# Substitutions in a minibinder against a bacterial NIPSNAP domain protein

The target was a bacterial NIPSNAP domain-containing protein, and the sequence used may represent just one domain of it.

Target sequence: MDRMAKIISVHEYVLKSTVDEKSFHKAIQEAERRGLFQLPGLLGYHMLKGIKGSRRGCYVGIWVYVDRQAWERLWGSPEHPKEKNDYPENWRAWEEILSAFLTDDPDEIQFTAYEEWTGGLTD

Its binding site was mostly helical. One side ran from Lys26 to Leu36 and included the charged Glu30, Arg33 and Arg34. The other ran from Asn85 to Phe101, with Glu89, Arg92 and Glu96 beside the nonpolar Ala93, Ile97, Ala100 and Phe101.

The starting design was an 81-residue minibinder: MTAKERRKSELAREMAEAIASGDREAFDQVLLASRAADNPEAYERLRAARSSEEIRQIYREWAEARGRDPEGQLAILRRQQ

A model of the two together, with the target as the first chain:
């Protein structure tokens, strides 16, 4: 039987012109020190800088979850997502940190969740 | 610009400064005040607080008044201090 497909979430960040990359890096380090990324079912994450194309000069957080069920327990289903008040408290703290560094339009972090494409590729 | 938006803007600057300086007490104070930014009384009390104990008590009172459990956020602060 095939292993469970992972869920990979891509969060795009655009920094305010008044903050620099070094300060944003320190903010990520502080979030890590405070355990804000300790989420059930999260296998790991990557903080990336765009170096080419339309995302040049932008930043991305890649969040890798063990499977769809773990992801849905945290965030709700794609059809019925949780409201922000139902997010884990450590994630809400991370969002407060992010608001200090991201542009003045804080309504939404641009994000897309992907399910790993495993079944059809191995047949 | 609303008064709430001005408070959020001020807190964002203070958060960035706290991170840059490594001042963890300032970080804690700003983080908790950010949660109360839509409540002027709680916001001003949190900004005026002089000790971690005072900050935590003000935050508990605010959270309870809104029907929220404060301890998740407060545990995060305790773990990292």
């Amino acid at each position: 039987m095939d292993r469970m497909a992972k869920i990979i979430s891509v969060h795009e960040y655009v920094l305010k012109s008044t903050v620099d990359e070094k300060s944003f890096h320190k903010a990520i380090q502080e979030a890590e020190r405070r355990g804000l990324f300790q989420l059930p079912g999260l296998l790991g994450y990557h903080m990336l800088k765009g170096i080419k194309g339309s995302r040049r000069g932008c930043y991305v957080g890649i969040w890798v979850y063990v499977d769809r069920q773990a992801w849905e327990r945290l965030w709700g289903s794609p059809e019925h997502p949780k409201e922000k008040n139902d997010y884990p408290e450590n994630w809400r703290a991370w969002e407060e940190i992010l608001s200090a560094f991201l542009t003045d339009d804080p309504d939404e972090i641009q994000f897309t969740a992907y399910e790993e494409w495993t079944g059809g590729l191995t047949d | 610009m609303t008064a709430k938006e001005r408070r959020k803007s001020e807190l964002a600057r203070e958060m960035a400064e706290a991170i840059a300086s490594g001042d963890r007490e300032a970080f804690d104070q700003v983080l908790l005040a950010s949660r109360a930014a839509d409540n002027p009384e709680a916001y001003e009390r949190l900004r005026a607080a002089r000790s971690s104990e005072e900050i935590r008590q003000i935050y508990r009172e605010w959270a309870e008044a809104r029907g929220r459990d404060p301890e998740g956020q407060l545990a995060i602060l305790r773990r990292q201090q």

Each round compared a variant with the working design, meaning the best one up to that point. All structures and binding effects described here were predicted by computation, and none was measured.

## Round 1: Met15→Val

Valine replaced Met15, which reached from binder helix 1 to the target's Ile97 and Ala100. The predicted effect was strongly negative, so methionine stayed. The variant could not be placed reliably on the target. Valine is shorter and less favorable in a helix, and either property could have mattered.

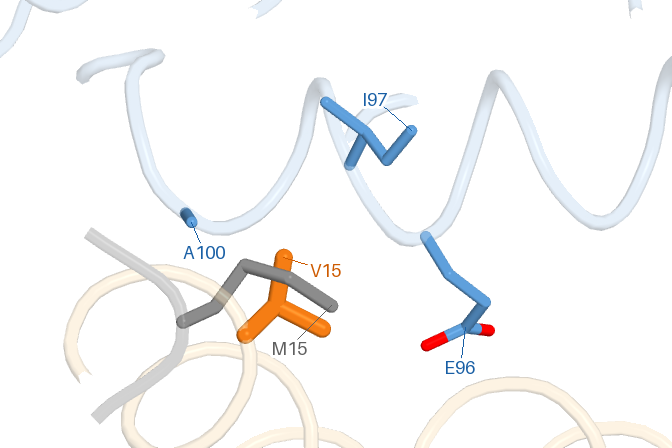
Met15→Val near target Glu96, Ile97 and Ala100, with the old side chain gray, the new one orange and target residues blue. These views use one predicted model apiece and draw its polar contacts as dashes; the text counts only contacts that most of the models share.

## Round 2: Phe27→Lys

Phe27, in binder helix 2, lay against the target's Glu30, Arg34 and Ile97. Changing it to lysine had a large negative predicted effect, and the substitution was dropped. No dependable model of the complex emerged. Lysine probably made a poor replacement for the broad nonpolar ring, particularly beside a positively charged arginine.

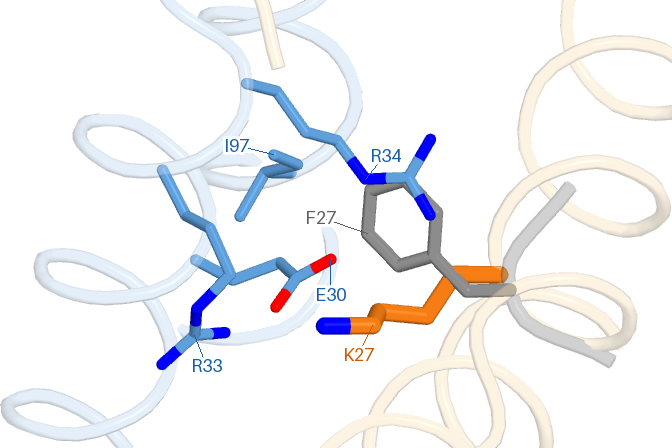
Phe27→Lys, overlaid on the earlier design's pose, with target Glu30, Arg34 and Ile97.

## Round 3: Gln80→Gly

Gln80, in binder helix 5, rested on target Arg34 and was cut back to glycine. The predicted effect was strongly positive, and this variant became the working design.

Gly80 made a backbone hydrogen bond to target Arg33. Target Arg34 gained a backbone hydrogen bond from binder Ile76 and packing from binder Arg79. Meanwhile, binder Ser34 lost its hydrogen bond to target Glu96, and Ile76 came off target Asn90. Removing the side chain may have let the end of the helix settle closer to the two target arginines.

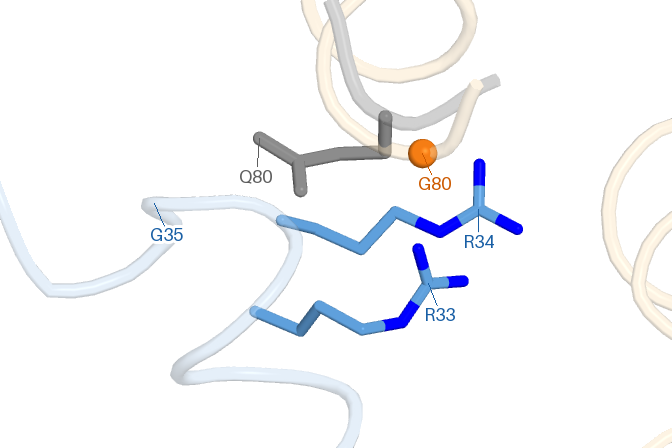
Gln80→Gly with target Arg33, Arg34 and Gly35.

## Round 4: Ser34→Tyr

Ser34 in binder helix 2, which still touched target Glu96, was changed to tyrosine. Serine was retained, as the predicted effect was strongly negative. The variant's placement was too uncertain to interpret, though a bulky ring may not have fitted there.

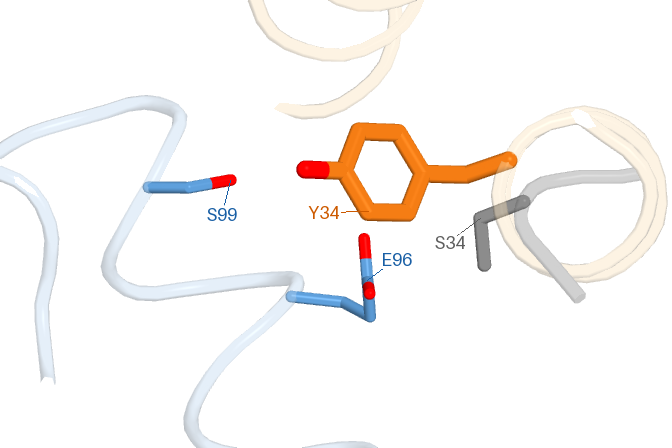
Ser34→Tyr, overlaid on the earlier design's pose, with target Glu96 and Ser99.

## Round 5: Gln73→Arg

Arginine replaced Gln73, a residue of binder helix 5 that only grazed target Glu89. The predicted effect was large and negative, leaving the working design unchanged. An arginine near a glutamate might be expected to form a salt bridge, but no reliable binding arrangement was found, and the contacts offered no explanation.

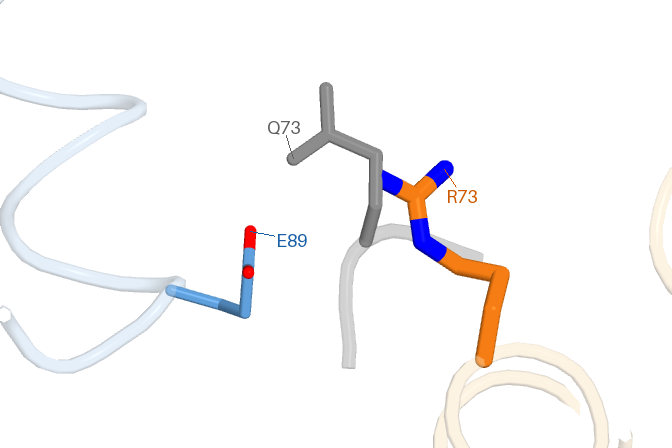
Gln73→Arg, overlaid on the earlier design's pose, with target Glu89.

## Round 6: Gly72→His

The neighboring binder residue, Gly72, also had minimal contact with target Glu89. Histidine here produced a strongly negative predicted effect and was not kept. Its ring did pack against Glu89, so the listed contact alone did not explain the result. The bulkier, polar side chain may have been costly to accommodate.

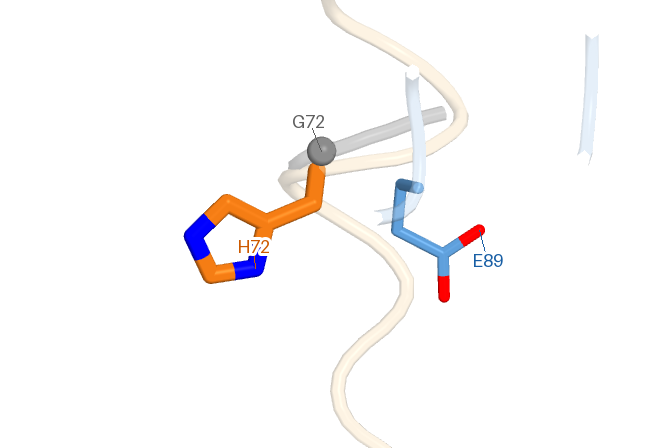
Gly72→His beside target Glu89.

## Round 7: Ser34→Asp and Arg79→Glu

Two binder residues became acidic together. Ser34 had touched target Glu96, while Arg79 in helix 5 had packed against target Arg34 and hydrogen-bonded to both its backbone and target Asn90. The pair was rejected after a strongly negative predicted effect.

The complex could not be modelled with confidence. Asp34 may have repelled Glu96, and Glu79 may have forfeited the arginine's hydrogen bonds, but their contributions could not be separated.

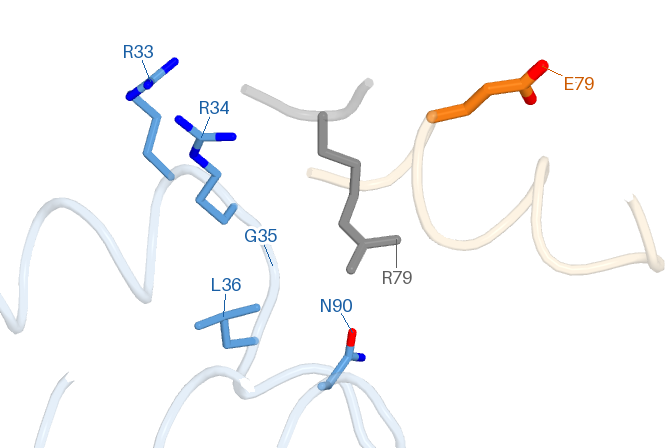
Arg79→Glu, overlaid on the earlier design's pose, with target Arg34, Gly35 and Asn90.

## Round 8: Ala12→Lys and Arg24→Glu

Ala12 in binder helix 1, which brushed target Lys16, Ser99 and Ala100, became lysine. Arg24 in helix 2, which lay against the similarly charged target Arg33, became glutamate. Together they had a negative predicted effect, and neither was carried forward.

Lys12 packed against target Ser99, and Glu24 formed a salt bridge with Arg33. Both contacts looked reasonable, leaving the cause unclear and neither substitution individually to blame.

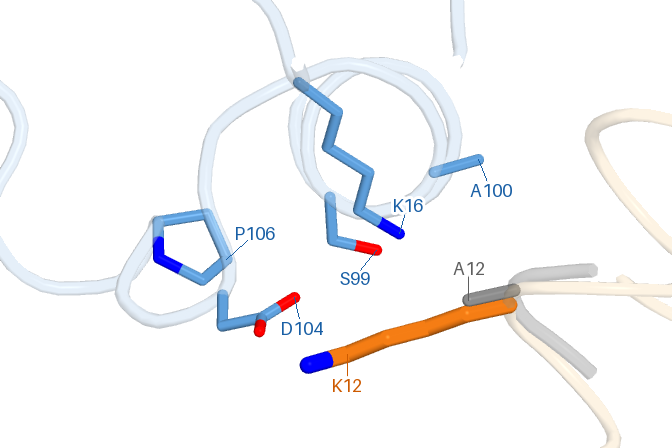
Ala12→Lys with target Lys16, Ser99 and Ala100.

## Round 9: Arg24→Asp and Gly72→Pro

Binder Arg24, still next to target Arg33, became aspartate, and binder Gly72, at the fringe of target Glu89, became proline. The predicted effect was positive, and both entered the working design.

Asp24 formed salt bridges with target Arg33 and Arg34, although it sat near the negative target Glu30. Pro72 rested on Glu89, and binder Ile19 gained contact with Glu30. Relief of the arginine repulsion, proline's compact packing, or both could have been responsible.

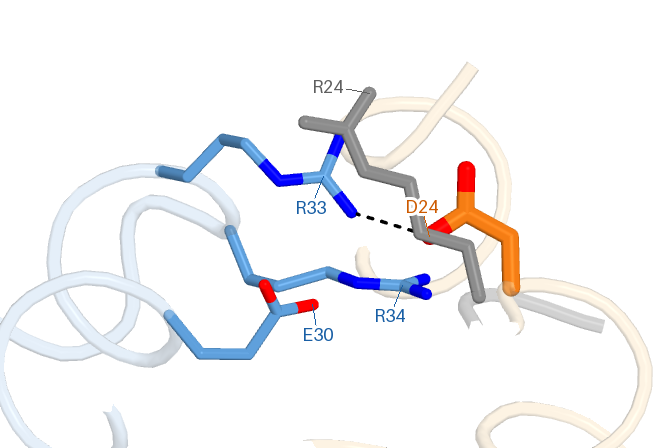
Arg24→Asp with target Glu30, Arg33 and Arg34.

## Round 10: Leu77→Phe

Phenylalanine replaced Leu77 in binder helix 5, whose backbone hydrogen-bonded to target Arg34. With a large negative predicted effect, it was discarded. Phe77 hardly reached Arg34, and binder Ile76 also stopped packing against that residue. The larger ring may have shifted this stretch of helix.

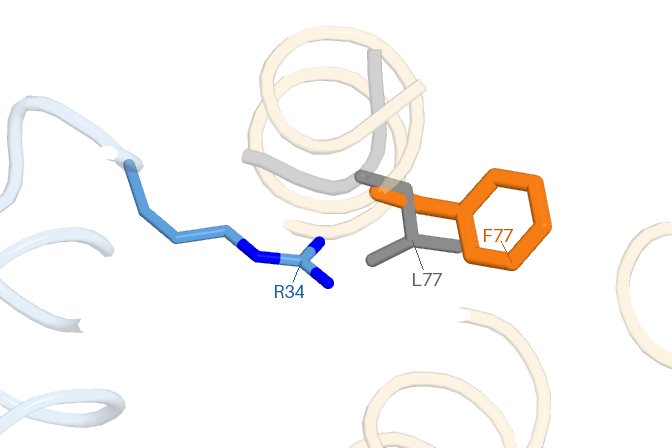
Leu77→Phe beside target Arg34.

## Round 11: Phe27→Ile

Binder Phe27, spanning target Glu30, Arg34 and Ile97, was changed to isoleucine. The predicted effect was strongly negative, and phenylalanine remained.

Ile27 touched Glu30 and Arg34 but missed Ile97. The binder also lost Ile19's contact with target Ile97, Leu31's with target Glu96, and Asp24's salt bridge to Arg34. A shorter, branched side chain apparently could not connect both sides of the site.

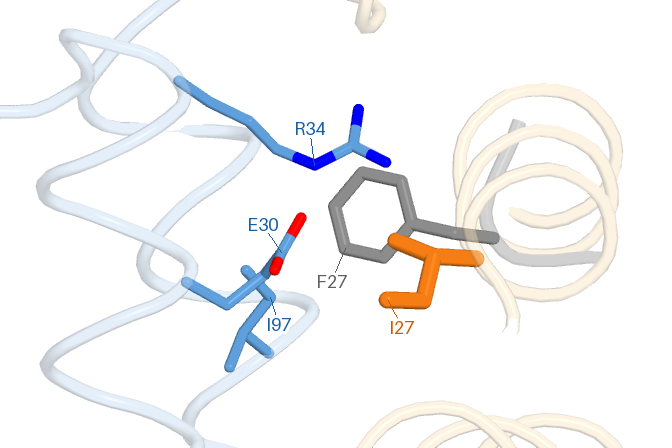
Phe27→Ile with target Glu30, Arg34 and Ile97.

## Round 12: Met15→Leu

Leucine took the place of binder Met15, which lay across target Ile97 and Ala100. Its predicted effect was negative, so it was set aside. Leu15 kept Ile97 but exchanged Ala100 for target Glu96, and binder Leu77 lost its backbone hydrogen bond to target Arg34. As with valine, a branched side chain seemed to suit this patch less well than long, flexible methionine.

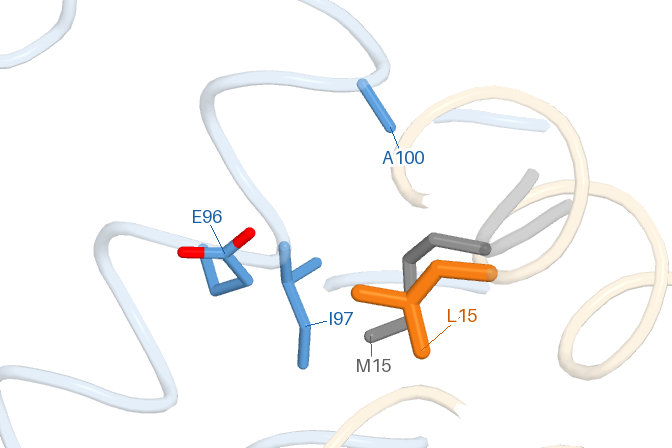
Met15→Leu with target Glu96, Ile97 and Ala100.

## Round 13: Phe27→Tyr

This substitution added a hydroxyl to the binder ring that sat among target Glu30, Arg34 and Ile97. A strongly negative predicted effect ruled it out, and no trustworthy placement was obtained. The hydroxyl may have lacked room or a hydrogen-bonding partner.

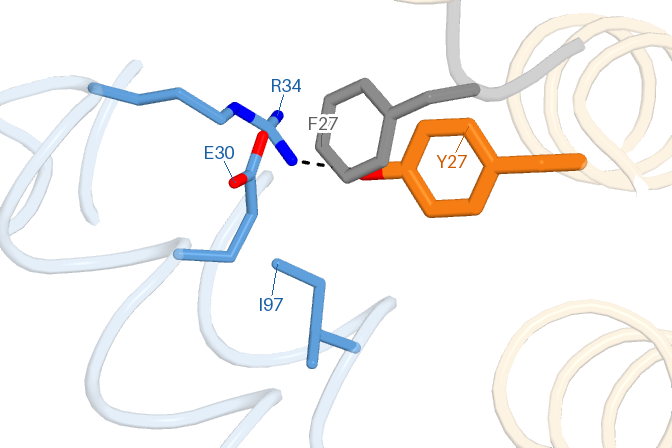
Phe27→Tyr, overlaid on the earlier design's pose, with target Glu30, Arg34 and Ile97.

## Round 14: Phe27→Met

Flexible methionine replaced binder Phe27 against the same three target residues. The predicted effect was large and negative, so the ring stayed. Met27 reached all three, but binder Ala12 came off target Ala100, and binder Ile19 off target Glu30 and Ile97. The flat, rigid ring may have helped position helix 1 as well as making its own contacts.

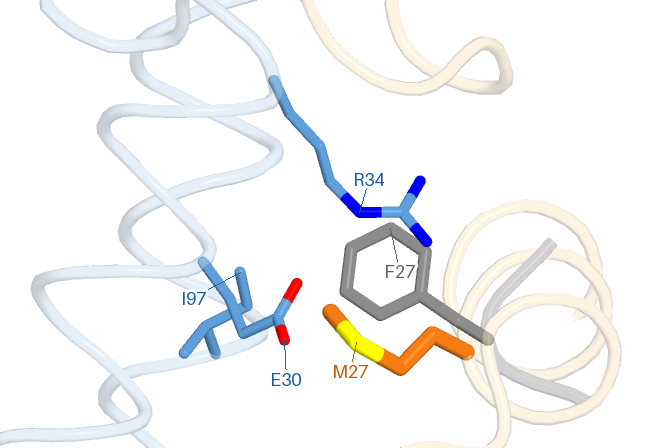
Phe27→Met with target Glu30, Arg34 and Ile97.

## Round 15: Asp24→Ser

Binder Asp24, salt-bridged to target Arg33 and Arg34 but close to target Glu30, became serine. This had a positive predicted effect and joined the working design.

Ser24 hydrogen-bonded to Arg33. The salt bridges disappeared, as did binder Leu77's backbone hydrogen bond to Arg34. Because this part of the target carried both charges, a small neutral residue plausibly kept a polar contact while escaping repulsion from either.

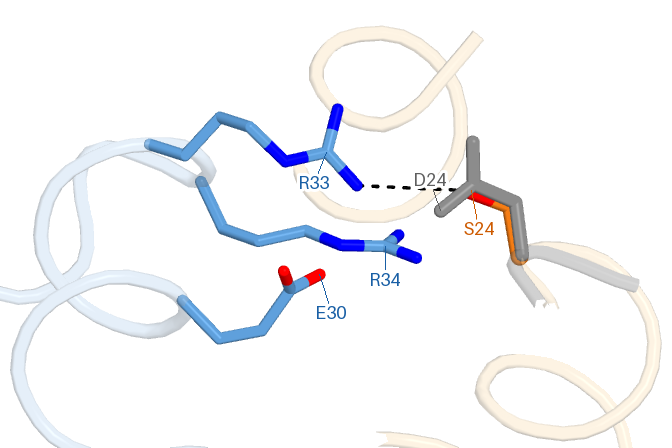
Asp24→Ser with target Glu30, Arg33 and Arg34.

## Round 16: Phe27→Gln

Glutamine was substituted for binder Phe27 where it met target Glu30, Arg34 and Ile97. The predicted effect was strongly negative, and the working design stood.

Gln27 hydrogen-bonded to Arg34 but lost the ring's packing. Binder Arg35 gained a salt bridge to target Glu96, while losses included the packing of binder Ala16 and Leu31 against target Phe101 and Glu96, respectively. New polar contacts apparently could not make up for the missing nonpolar surface.

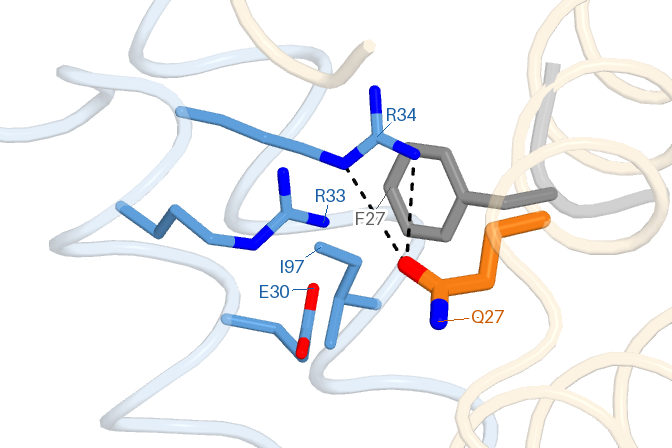
Phe27→Gln with target Glu30, Arg34 and Ile97.

## Round 17: Ala12→Phe and Gly80→Pro

Binder Ala12, now resting on target Ala100, became phenylalanine, and binder Gly80, whose backbone bonded to target Arg33, became proline. Their joint predicted effect was strongly negative, and both were dropped.

Phe12 touched target Ser99 and Ala100, whereas Pro80 only skimmed Arg33. Binder Ser34 regained its hydrogen bond to target Glu96, but those from binder Ser24 to Arg33 and binder Arg79 to target Asn90 vanished. Proline may have distorted the helix end, though the added bulk at position 12 could also have contributed.

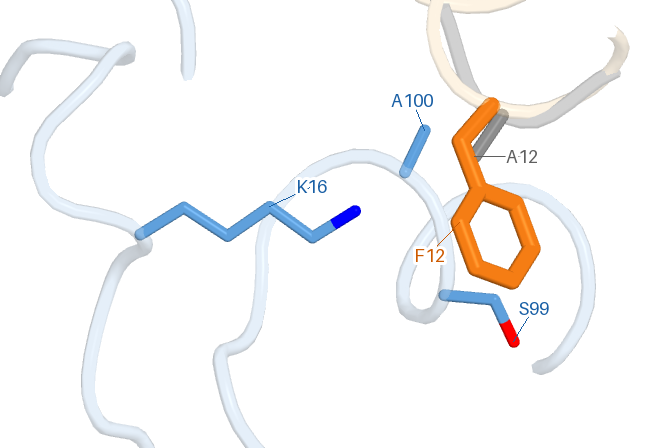
Ala12→Phe with target Lys16, Ser99 and Ala100.

## Round 18: Arg79→Gly

Glycine replaced binder Arg79, which lay against target Arg34 and Gly35 and hydrogen-bonded to the Arg34 backbone and target Asn90. The predicted effect was negative, and arginine was kept. Gly79 made only glancing contact with target Arg33 and Arg34. Other contacts shifted in both directions, but losing the long side chain's interactions was the likeliest cause.

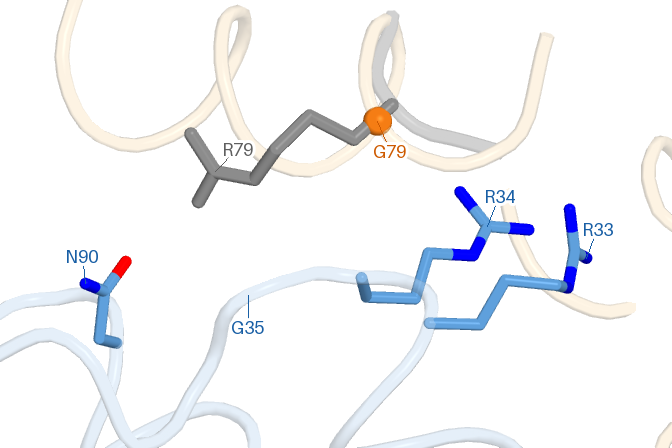
Arg79→Gly with target Arg33, Arg34, Gly35 and Asn90.

## The resulting design

The best design came from round 15 and differed from the start by Arg24→Ser, Gly72→Pro and Gln80→Gly. Their combined predicted effect was strongly positive, and the interface was modelled with confidence.

Final sequence: MTAKERRKSELAREMAEAIASGDSEAFDQVLLASRAADNPEAYERLRAARSSEEIRQIYREWAEARGRDPEPQLAILRRGQ

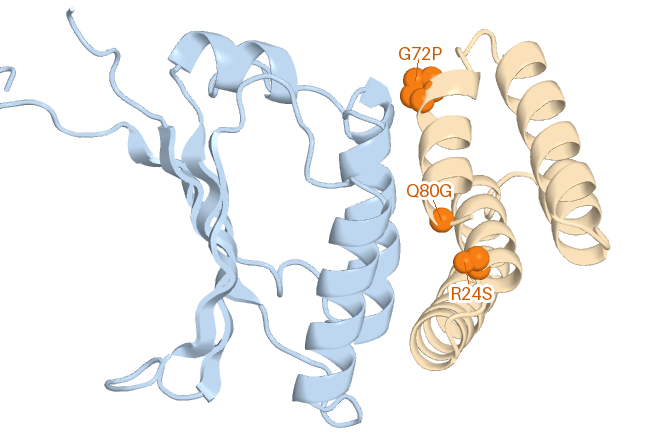
The whole final complex, with the target pale blue, the binder pale orange and side chains that differ from the start as orange spheres.

## What the predictions favored against this target

The predictions favored a closely fitted nonpolar center, with binder Phe27 across target Glu30, Arg34 and Ile97, and binder Met15 on target Ile97 and Ala100. Every replacement tried at either position fared worse, even conservative ones. Binder Ala16, Ile19 and Leu31 extended this surface, and binder Asp28, Arg35 and Arg68 supplied salt bridges, though none of these was varied.

Around target Arg33 and Arg34, the preferred binder residues were neutral serine at 24, leucine at 77, arginine at 79 and glycine at 80. Proline at binder position 72 was favored only as part of a pair.

The predictions argued against bulkier residues at binder positions 34, 72, 73 and 77, specifically tyrosine, histidine, arginine and phenylalanine in that order. Larger residues at 12 also appeared only in poorer variants, though never alone. An added contact or salt bridge was an unreliable guide to predicted binding, especially where the target presented both charges side by side.